The target is SsrA-binding protein, which works with tmRNA to rescue stalled bacterial ribosomes. The binding site spans several strands, a helix with its adjoining loop, and a highly charged C-terminal helix.

Target sequence: MEANETVKVVAQNRKARHDYHVIQTYEAGISLLGTEVKSVREGHVNLRDAFARVHEGEVLLYSMGISAYRNRGYTEVDERRVRKLLLNRSEIRKIQRQVLEKGYTLVPLQVYFKGQYLKVELAVVQGKREYDKRVTKEEQQAKRELDREIKNRRKY

The starting design is a 64-residue, three-helix minibinder: DEIERLQKLLNELIDLAGEAVLNGDKEAFREMLRIIREEDLTEGVLQQVRNQYNRFLKIKRHRQ

Predicted structure:
Amino acid sequence: MEANETVKVVAQNRKARHDYHVIQTYEAGISLLGTEVKSVREGHVNLRDAFARVHEGEVLLYSMGISAYRNRGYTEVDERRVRKLLLNRSEIRKIQRQVLEKGYTLVPLQVYFKGQYLKVELAVVQGKREYDKRVTKEEQQAKRELDREIKNRRKY
Amino acid sequence: DEIERLQKLLNELIDLAGEAVLNGDKEAFREMLRIIREEDLTEGVLQQVRNQYNRFLKIKRHRQ
Repeated sequence: MEANETVKVVAQNRKARHDYHVIQTYEAGISLLGTEVKSVREGHVNLRDAFARVHEGEVLLYSMGISAYRNRGYTEVDERRVRKLLLNRSEIRKIQRQVLEKGYTLVPLQVYFKGQYLKVELAVVQGKREYDKRVTKEEQQAKRELDREIKNRRKY
Repeated sequence: DEIERLQKLLNELIDLAGEAVLNGDKEAFREMLRIIREEDLTEGVLQQVRNQYNRFLKIKRHRQ
């Protein structure tokens, strides 16, 4: 970053840095509610399970937690509501091709202020491990069935 | 447009995977498998469906 704009990191996704190989990153803006801004400035952001998808020409960020300040009984803000990431059209096209052609995943690595604007470091990543050993027996069977169906498609 | 077709199918598959895992929706699971079997999908889309299914499993565990 150039010295004439300050960067202040609000939150980092430590799990994503451990779990993934980073292929490419993008700097995205993010659309917040007014009630969320104070919580973000205070660092009350959880990126652990967050991911993004391309949907109808936009990039949407899912499962990012922002602790909303509210008066009890007056505010019903979903702390993990879907949020729109702001990227230019050419960036969205590149991301879309990477996801569709190579099967890469989109995860946020960090959220930071660049000057007065909130930014998300959006990463195109490839998983290091796809298996979670803590699944139940029923979930393991369903997972095997899914893997079998995908494998049968690949035969030809 | 082939890209838009694939993106629409991928988004549908991800929604079905989420319903199947997070809500225990067995019909969503079966529909996900039907689409994988019957629609013309790229290796990238299939890999992304597997990745997202596994992510939903991790999210479910963290909620427990």

All structures and binding outcomes here are computed, not measured. Each step mutates the best design so far, called the template. In every contact described, the binder residue comes first and its target partners follow.

How would Q7R change the interaction with the target?

It is predicted to weaken it. In the binder's first helix, Gln7 hydrogen-bonds to Gln96 and the Val54 backbone while resting against Val54 and Leu100. With arginine, the binder cannot be placed reliably, suggesting that the longer, charged side chain fits this spot poorly.

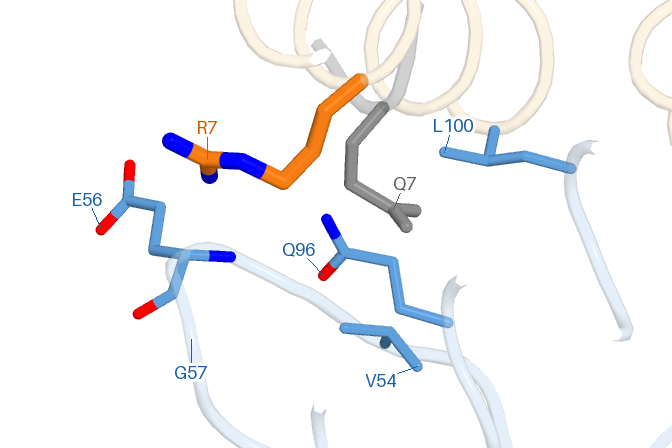
Q7R, with the old side chain gray, the new one orange, and target residues including Val54, Gln96 and Leu100 blue. Here and below, any dashes link polar atoms that lie close in one sampled model; the description keeps to bonds found in a majority of the models.

Does binding rise after L6Q?

No, predicted binding stays flat, and the template keeps Leu6. Leucine and glutamine both lie against the target's Leu100, so this contact seems to tolerate a polar side chain.

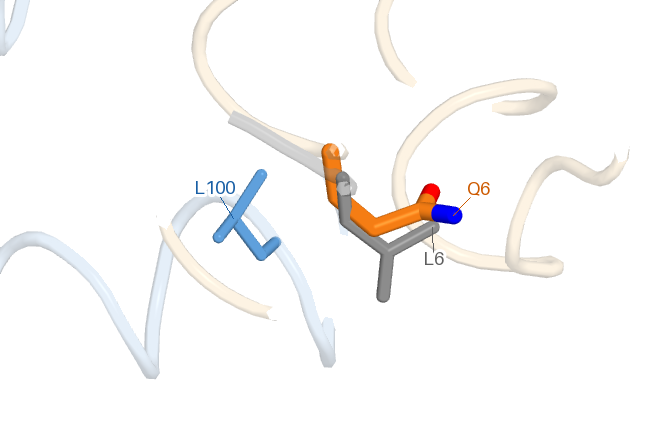
L6Q beside the target's Leu100.

Would R61Q disrupt binding?

No, modelled binding looks undisturbed. Arg61 touches Arg134 and forms a salt bridge with Glu139, whereas glutamine only grazes them. That bridge appears dispensable, but with nothing gained, Arg61 stays.

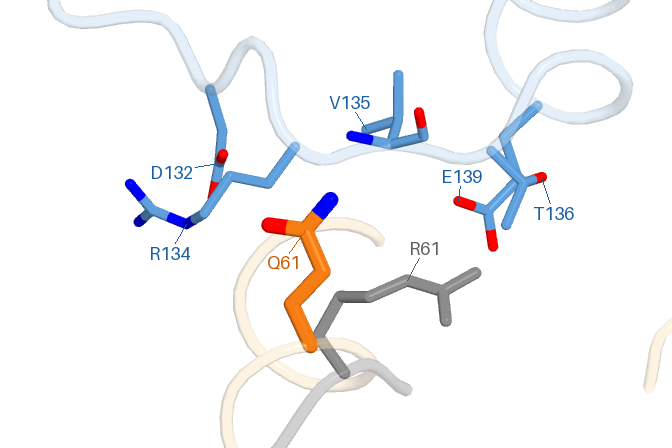
R61Q near the target's Arg134, Val135 and Glu139.

Is R50N a good or bad idea for binding?

A good idea: predicted affinity rises, and Asn50 joins the template. This third-helix position trades a salt bridge with Asp147 for a hydrogen bond to Lys143, still touching Ile150. A neutral amide may sit more comfortably than arginine beside the target's positive lysine.

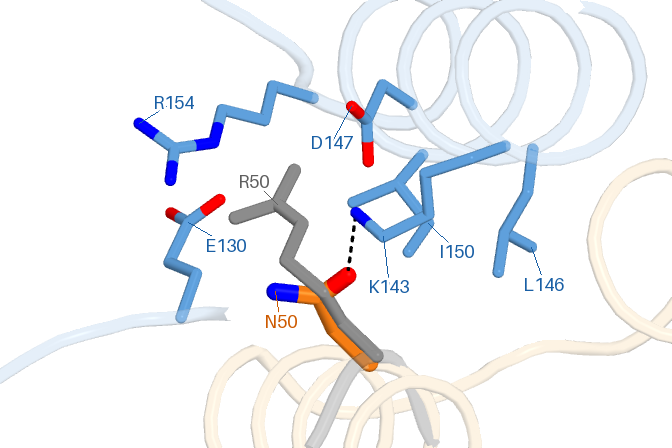
R50N with the target's Lys143, Asp147 and Ile150.

Up, down or flat: how does F29H affect binding?

Flat, by prediction, so Phe29 remains. In the second helix, phenylalanine leans on Ala142 and Glu145. Histidine keeps the first contact and hydrogen-bonds to Glu145, apparently an even exchange.

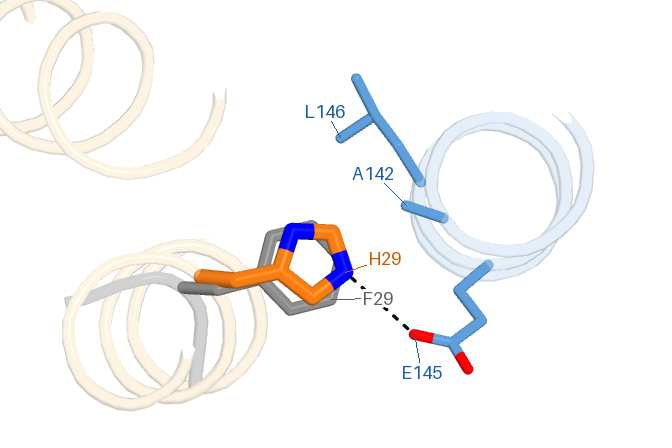
F29H with the target's Ala142 and Glu145.

Does the Q52M variant bind more tightly than the template?

Yes, it is predicted to, and Met52 is carried forward. Gln52 hardly reaches Phe51 or Thr105, but methionine settles against Phe51, whose aromatic ring probably suits a flexible, nonpolar neighbour. Elsewhere, the binder's Asn11, Asn51 and His62 gain hydrogen bonds.

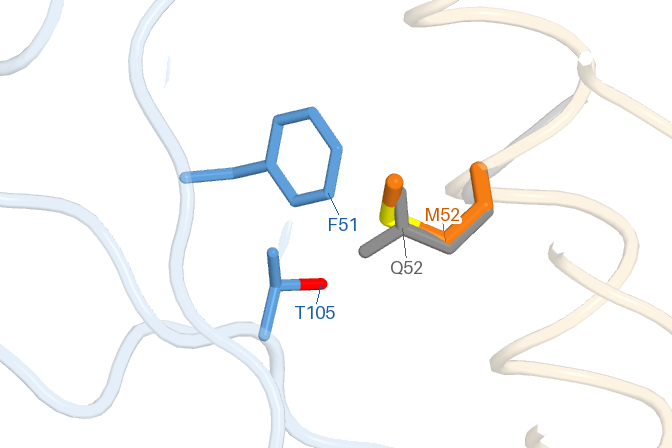
Q52M beside the target's Phe51 and Thr105.

What would R37F do to the interaction?

It is expected to weaken it greatly. Arg37 lies along Glu149 and forms a salt bridge with it, while the variant has no dependable predicted arrangement. Phenylalanine cannot pair with that negative charge, which may explain the loss.

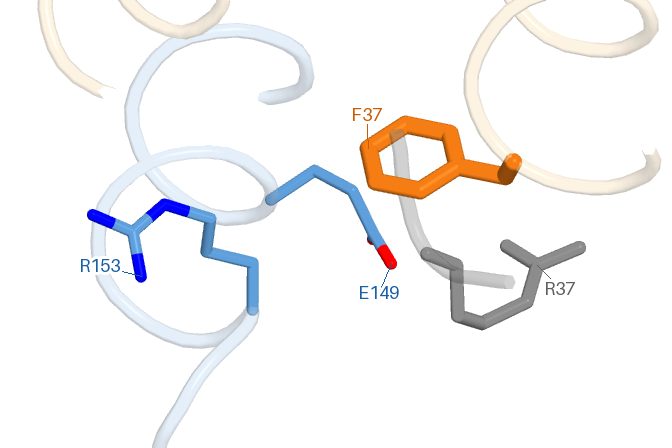
R37F laid onto the template's pose, near the target's Glu149 and Arg153.

Does binding rise after N51Y?

No, computed binding falls. Asn51 hydrogen-bonds to Thr105 and the Gly103 backbone. Tyrosine instead bonds to Tyr20 and presses against Tyr20 and Thr105, while the binder's Gln47 loses contact with Gly103. Holding the target's loop seems worth more than the added ring contacts.

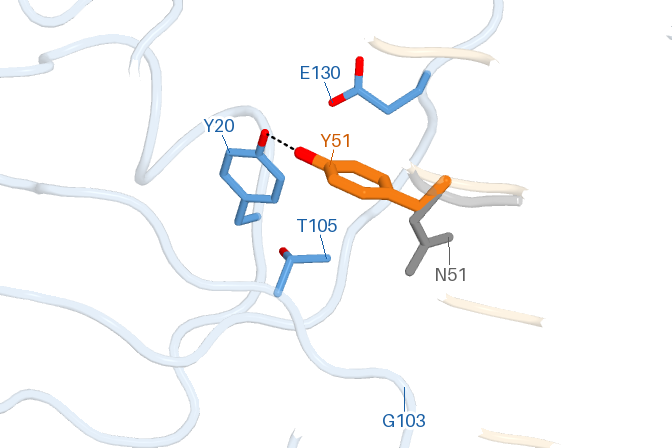
N51Y among the target's Tyr20, Gly103 and Thr105.

Would Q48H disrupt binding?

No, it enhances predicted binding and enters the template. Gln48 touches Val99 and hydrogen-bonds to Thr105. Histidine nestles against Val99, Gly103 and Thr105 and bonds to the Tyr104 backbone. Its flat, polar ring plausibly fills this niche more fully.

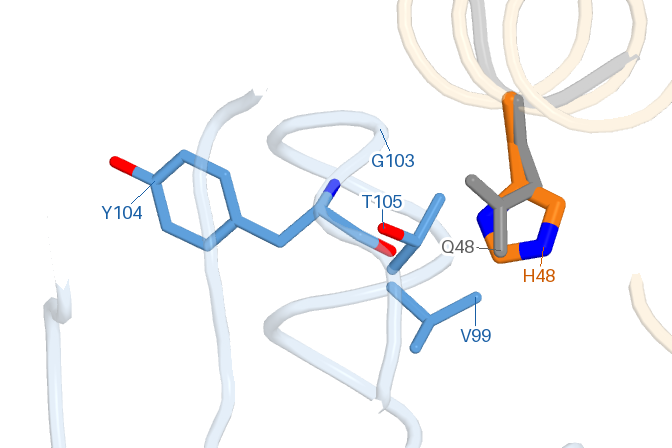
Q48H with the target's Val99, Gly103, Tyr104 and Thr105.

Is G44T a good or bad idea?

A bad idea: predicted binding drops sharply. Gly44 only skims the target from Val99 to Gly103. Threonine adds a hydrogen bond to the Leu100 backbone and touches Glu101 and Lys102, but the binder's His48 loses Gly103. Glycine may allow a close approach that a branched side chain obstructs.

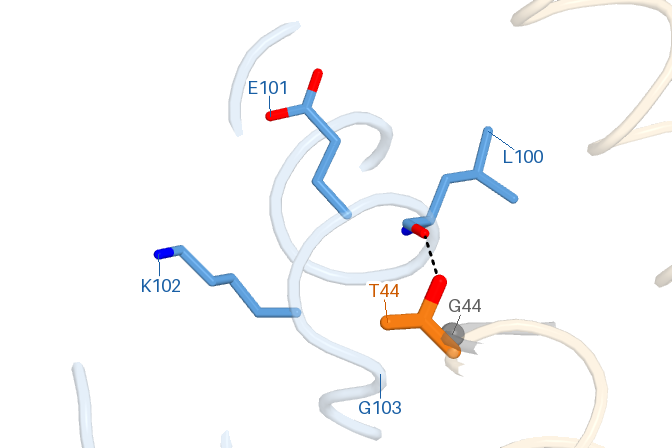
G44T beside target residues Leu100 to Gly103.

Up, down or flat: where do L6F and I59R together take binding?

Far down, in the prediction. In the template, Leu6 meets Leu100, and Ile59 meets Asp49 and Phe51. The double mutant finds no trustworthy placement. Bulk at position 6 or charge at 59 could be responsible, but this step cannot separate them.

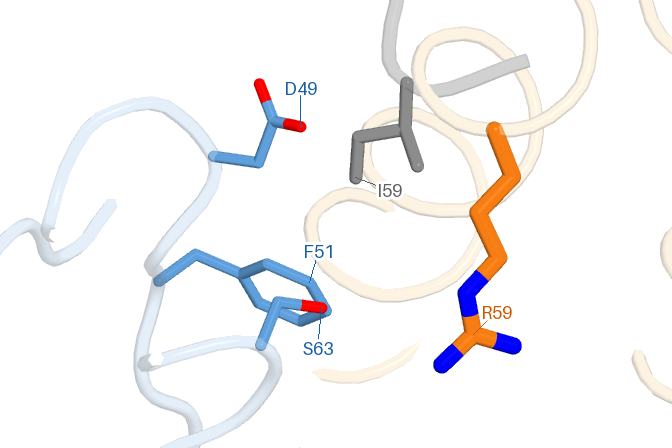
I59R near the target's Asp49, Phe51 and Ser63.

Does the V45W variant bind more tightly than the template?

No, it is modelled to bind far less tightly. Val45 scarcely reaches Leu100, while tryptophan lies against it and bonds to its backbone. However, the binder's Gln7 loses its own contact with Leu100, and Arg55 its bond to Thr105. The large ring may wedge the partners out of alignment.

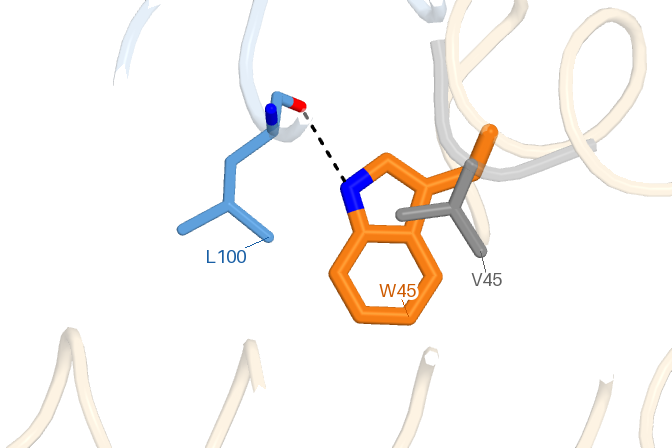
V45W beside the target's Leu100.

How would D15E and I36Q together change the interaction?

They are predicted to weaken it greatly. Glu15 preserves aspartate's salt bridge with Arg53. Ile36 touches Glu149 and bonds through its backbone to Arg153, whereas Gln36 makes no lasting contact, and neighbouring Arg37 stops packing against Glu149. This points toward I36Q, though neither mutation is tested alone.

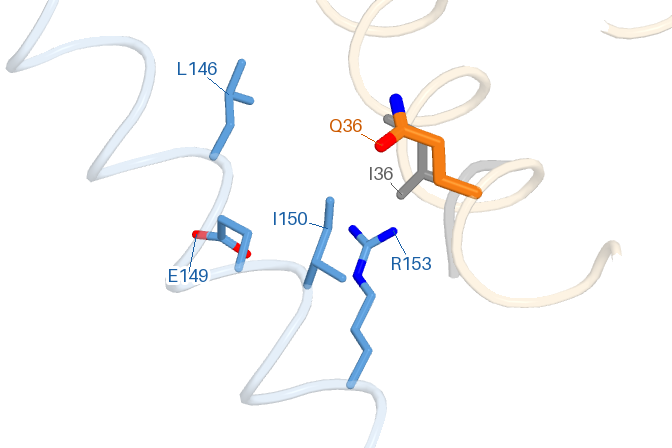
I36Q with the target's Glu149, Ile150 and Arg153.

Does binding rise after H48A?

No, predicted binding falls steeply, and the binder's position becomes uncertain. Alanine removes the ring that contacts the target's Val99, Gly103 and Thr105 and bonds to the Tyr104 backbone. Taken with the glutamine comparison, this suggests that position 48 needs both volume and hydrogen bonding.

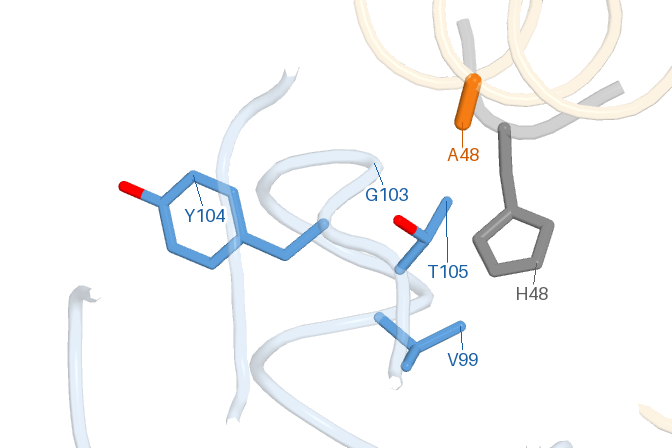
H48A laid onto the template's pose, with the target's Val99, Gly103, Tyr104 and Thr105.

Would R55I with I59M disrupt binding?

No, the pair enhances computed binding, and both are kept. Arg55 hydrogen-bonds to Tyr20 and Thr105 and touches Phe51, all of which isoleucine merely brushes. Met59 contacts Asp49 and Phe51 as Ile59 does, and the binder's Asn51 regains a bond to Thr105. These contacts do not clearly explain the gain, and neither mutation can be credited alone.

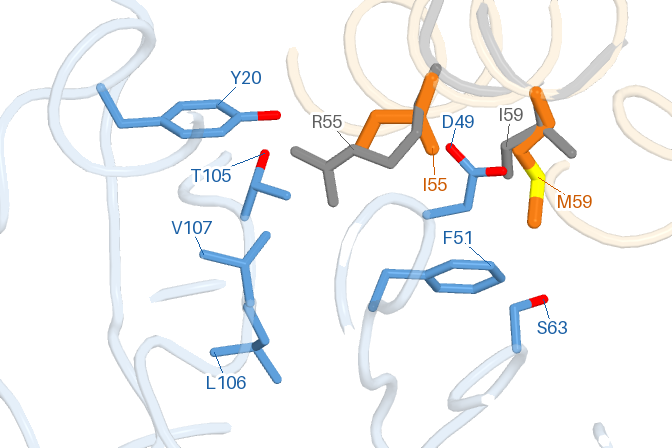
R55I and I59M with the target's Tyr20, Asp49, Phe51 and Thr105.

Is combining N11Q and N54D a good or bad idea?

A bad idea: expected affinity drops a long way. Asn11 hydrogen-bonds to Arg53 and the Val54 backbone. The longer glutamine turns to His55, holding Arg53 only through its own backbone. Asp54 gains a salt bridge with Lys143, which Asn54 hardly touches. The lost bonds may outweigh that bridge, although the two effects are not separated.

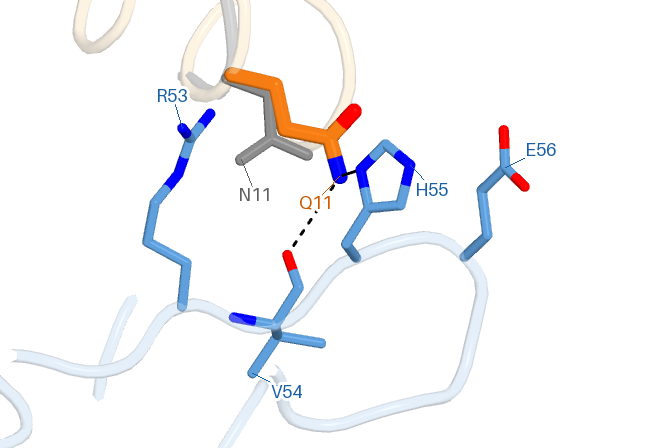
N11Q beside the target's Arg53, Val54 and His55.

Does the F29R variant bind more tightly than the template?

No, about as tightly in the prediction, so Phe29 stays. Arginine keeps the contact with the target's Ala142 but not Glu145. As with histidine, the position seems tolerant.

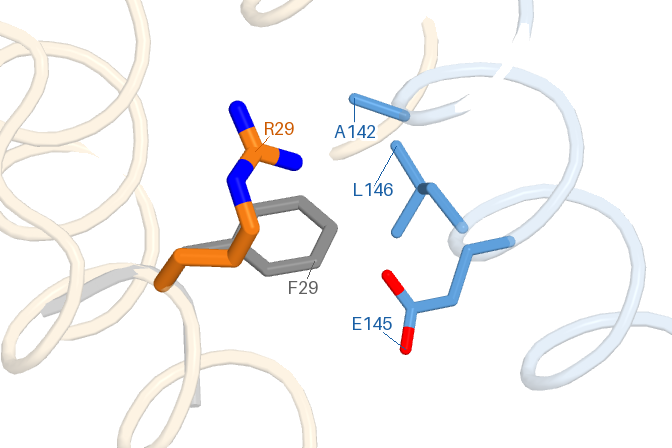
F29R with the target's Ala142, Glu145 and Leu146.

Which design comes out best overall?

It carries Q48H, R50N, Q52M, R55I and I59M, all in the third helix. Its interface is confidently modelled, and it is predicted to bind far better than the starting design.

Final sequence: DEIERLQKLLNELIDLAGEAVLNGDKEAFREMLRIIREEDLTEGVLQHVNNMYNIFLKMKRHRQ

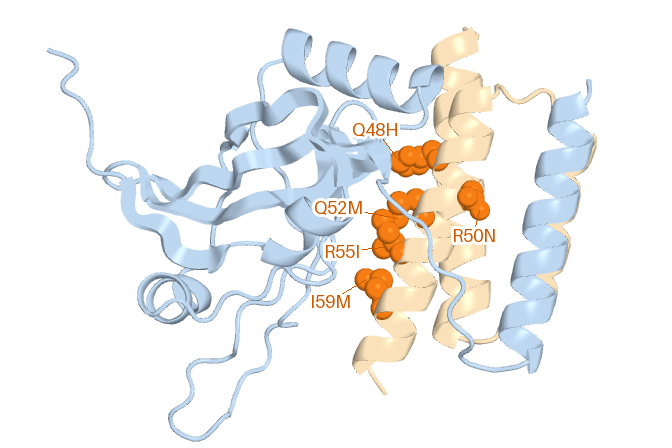
The final complex, with the target pale blue, the binder pale orange and the changed side chains as orange spheres.

What does this target want from a binder?

In the binder's third helix, the predictions favor His48 and a compact amide at 51 against the target's Gly103 to Thr105, and neutral Asn50 toward Lys143. Around the target's Phe51 they favor nonpolar side chains: Met52, plus Ile55 and Met59 as a pair. In the other helices, they favor keeping Gln7 bonded to the Val54 backbone and positive Arg37 paired with Glu149. The binder's Asn11 and hydrophobic Ile36 probably matter too, though that evidence comes from double mutants.

Binder positions 29 and 61 tolerate the substitutions tried. The predictions argue against arginine at 7, phenylalanine at 37 and alanine at 48. They also disfavor added bulk at 44, 45 and 51, where larger side chains make new contacts yet lower predicted binding.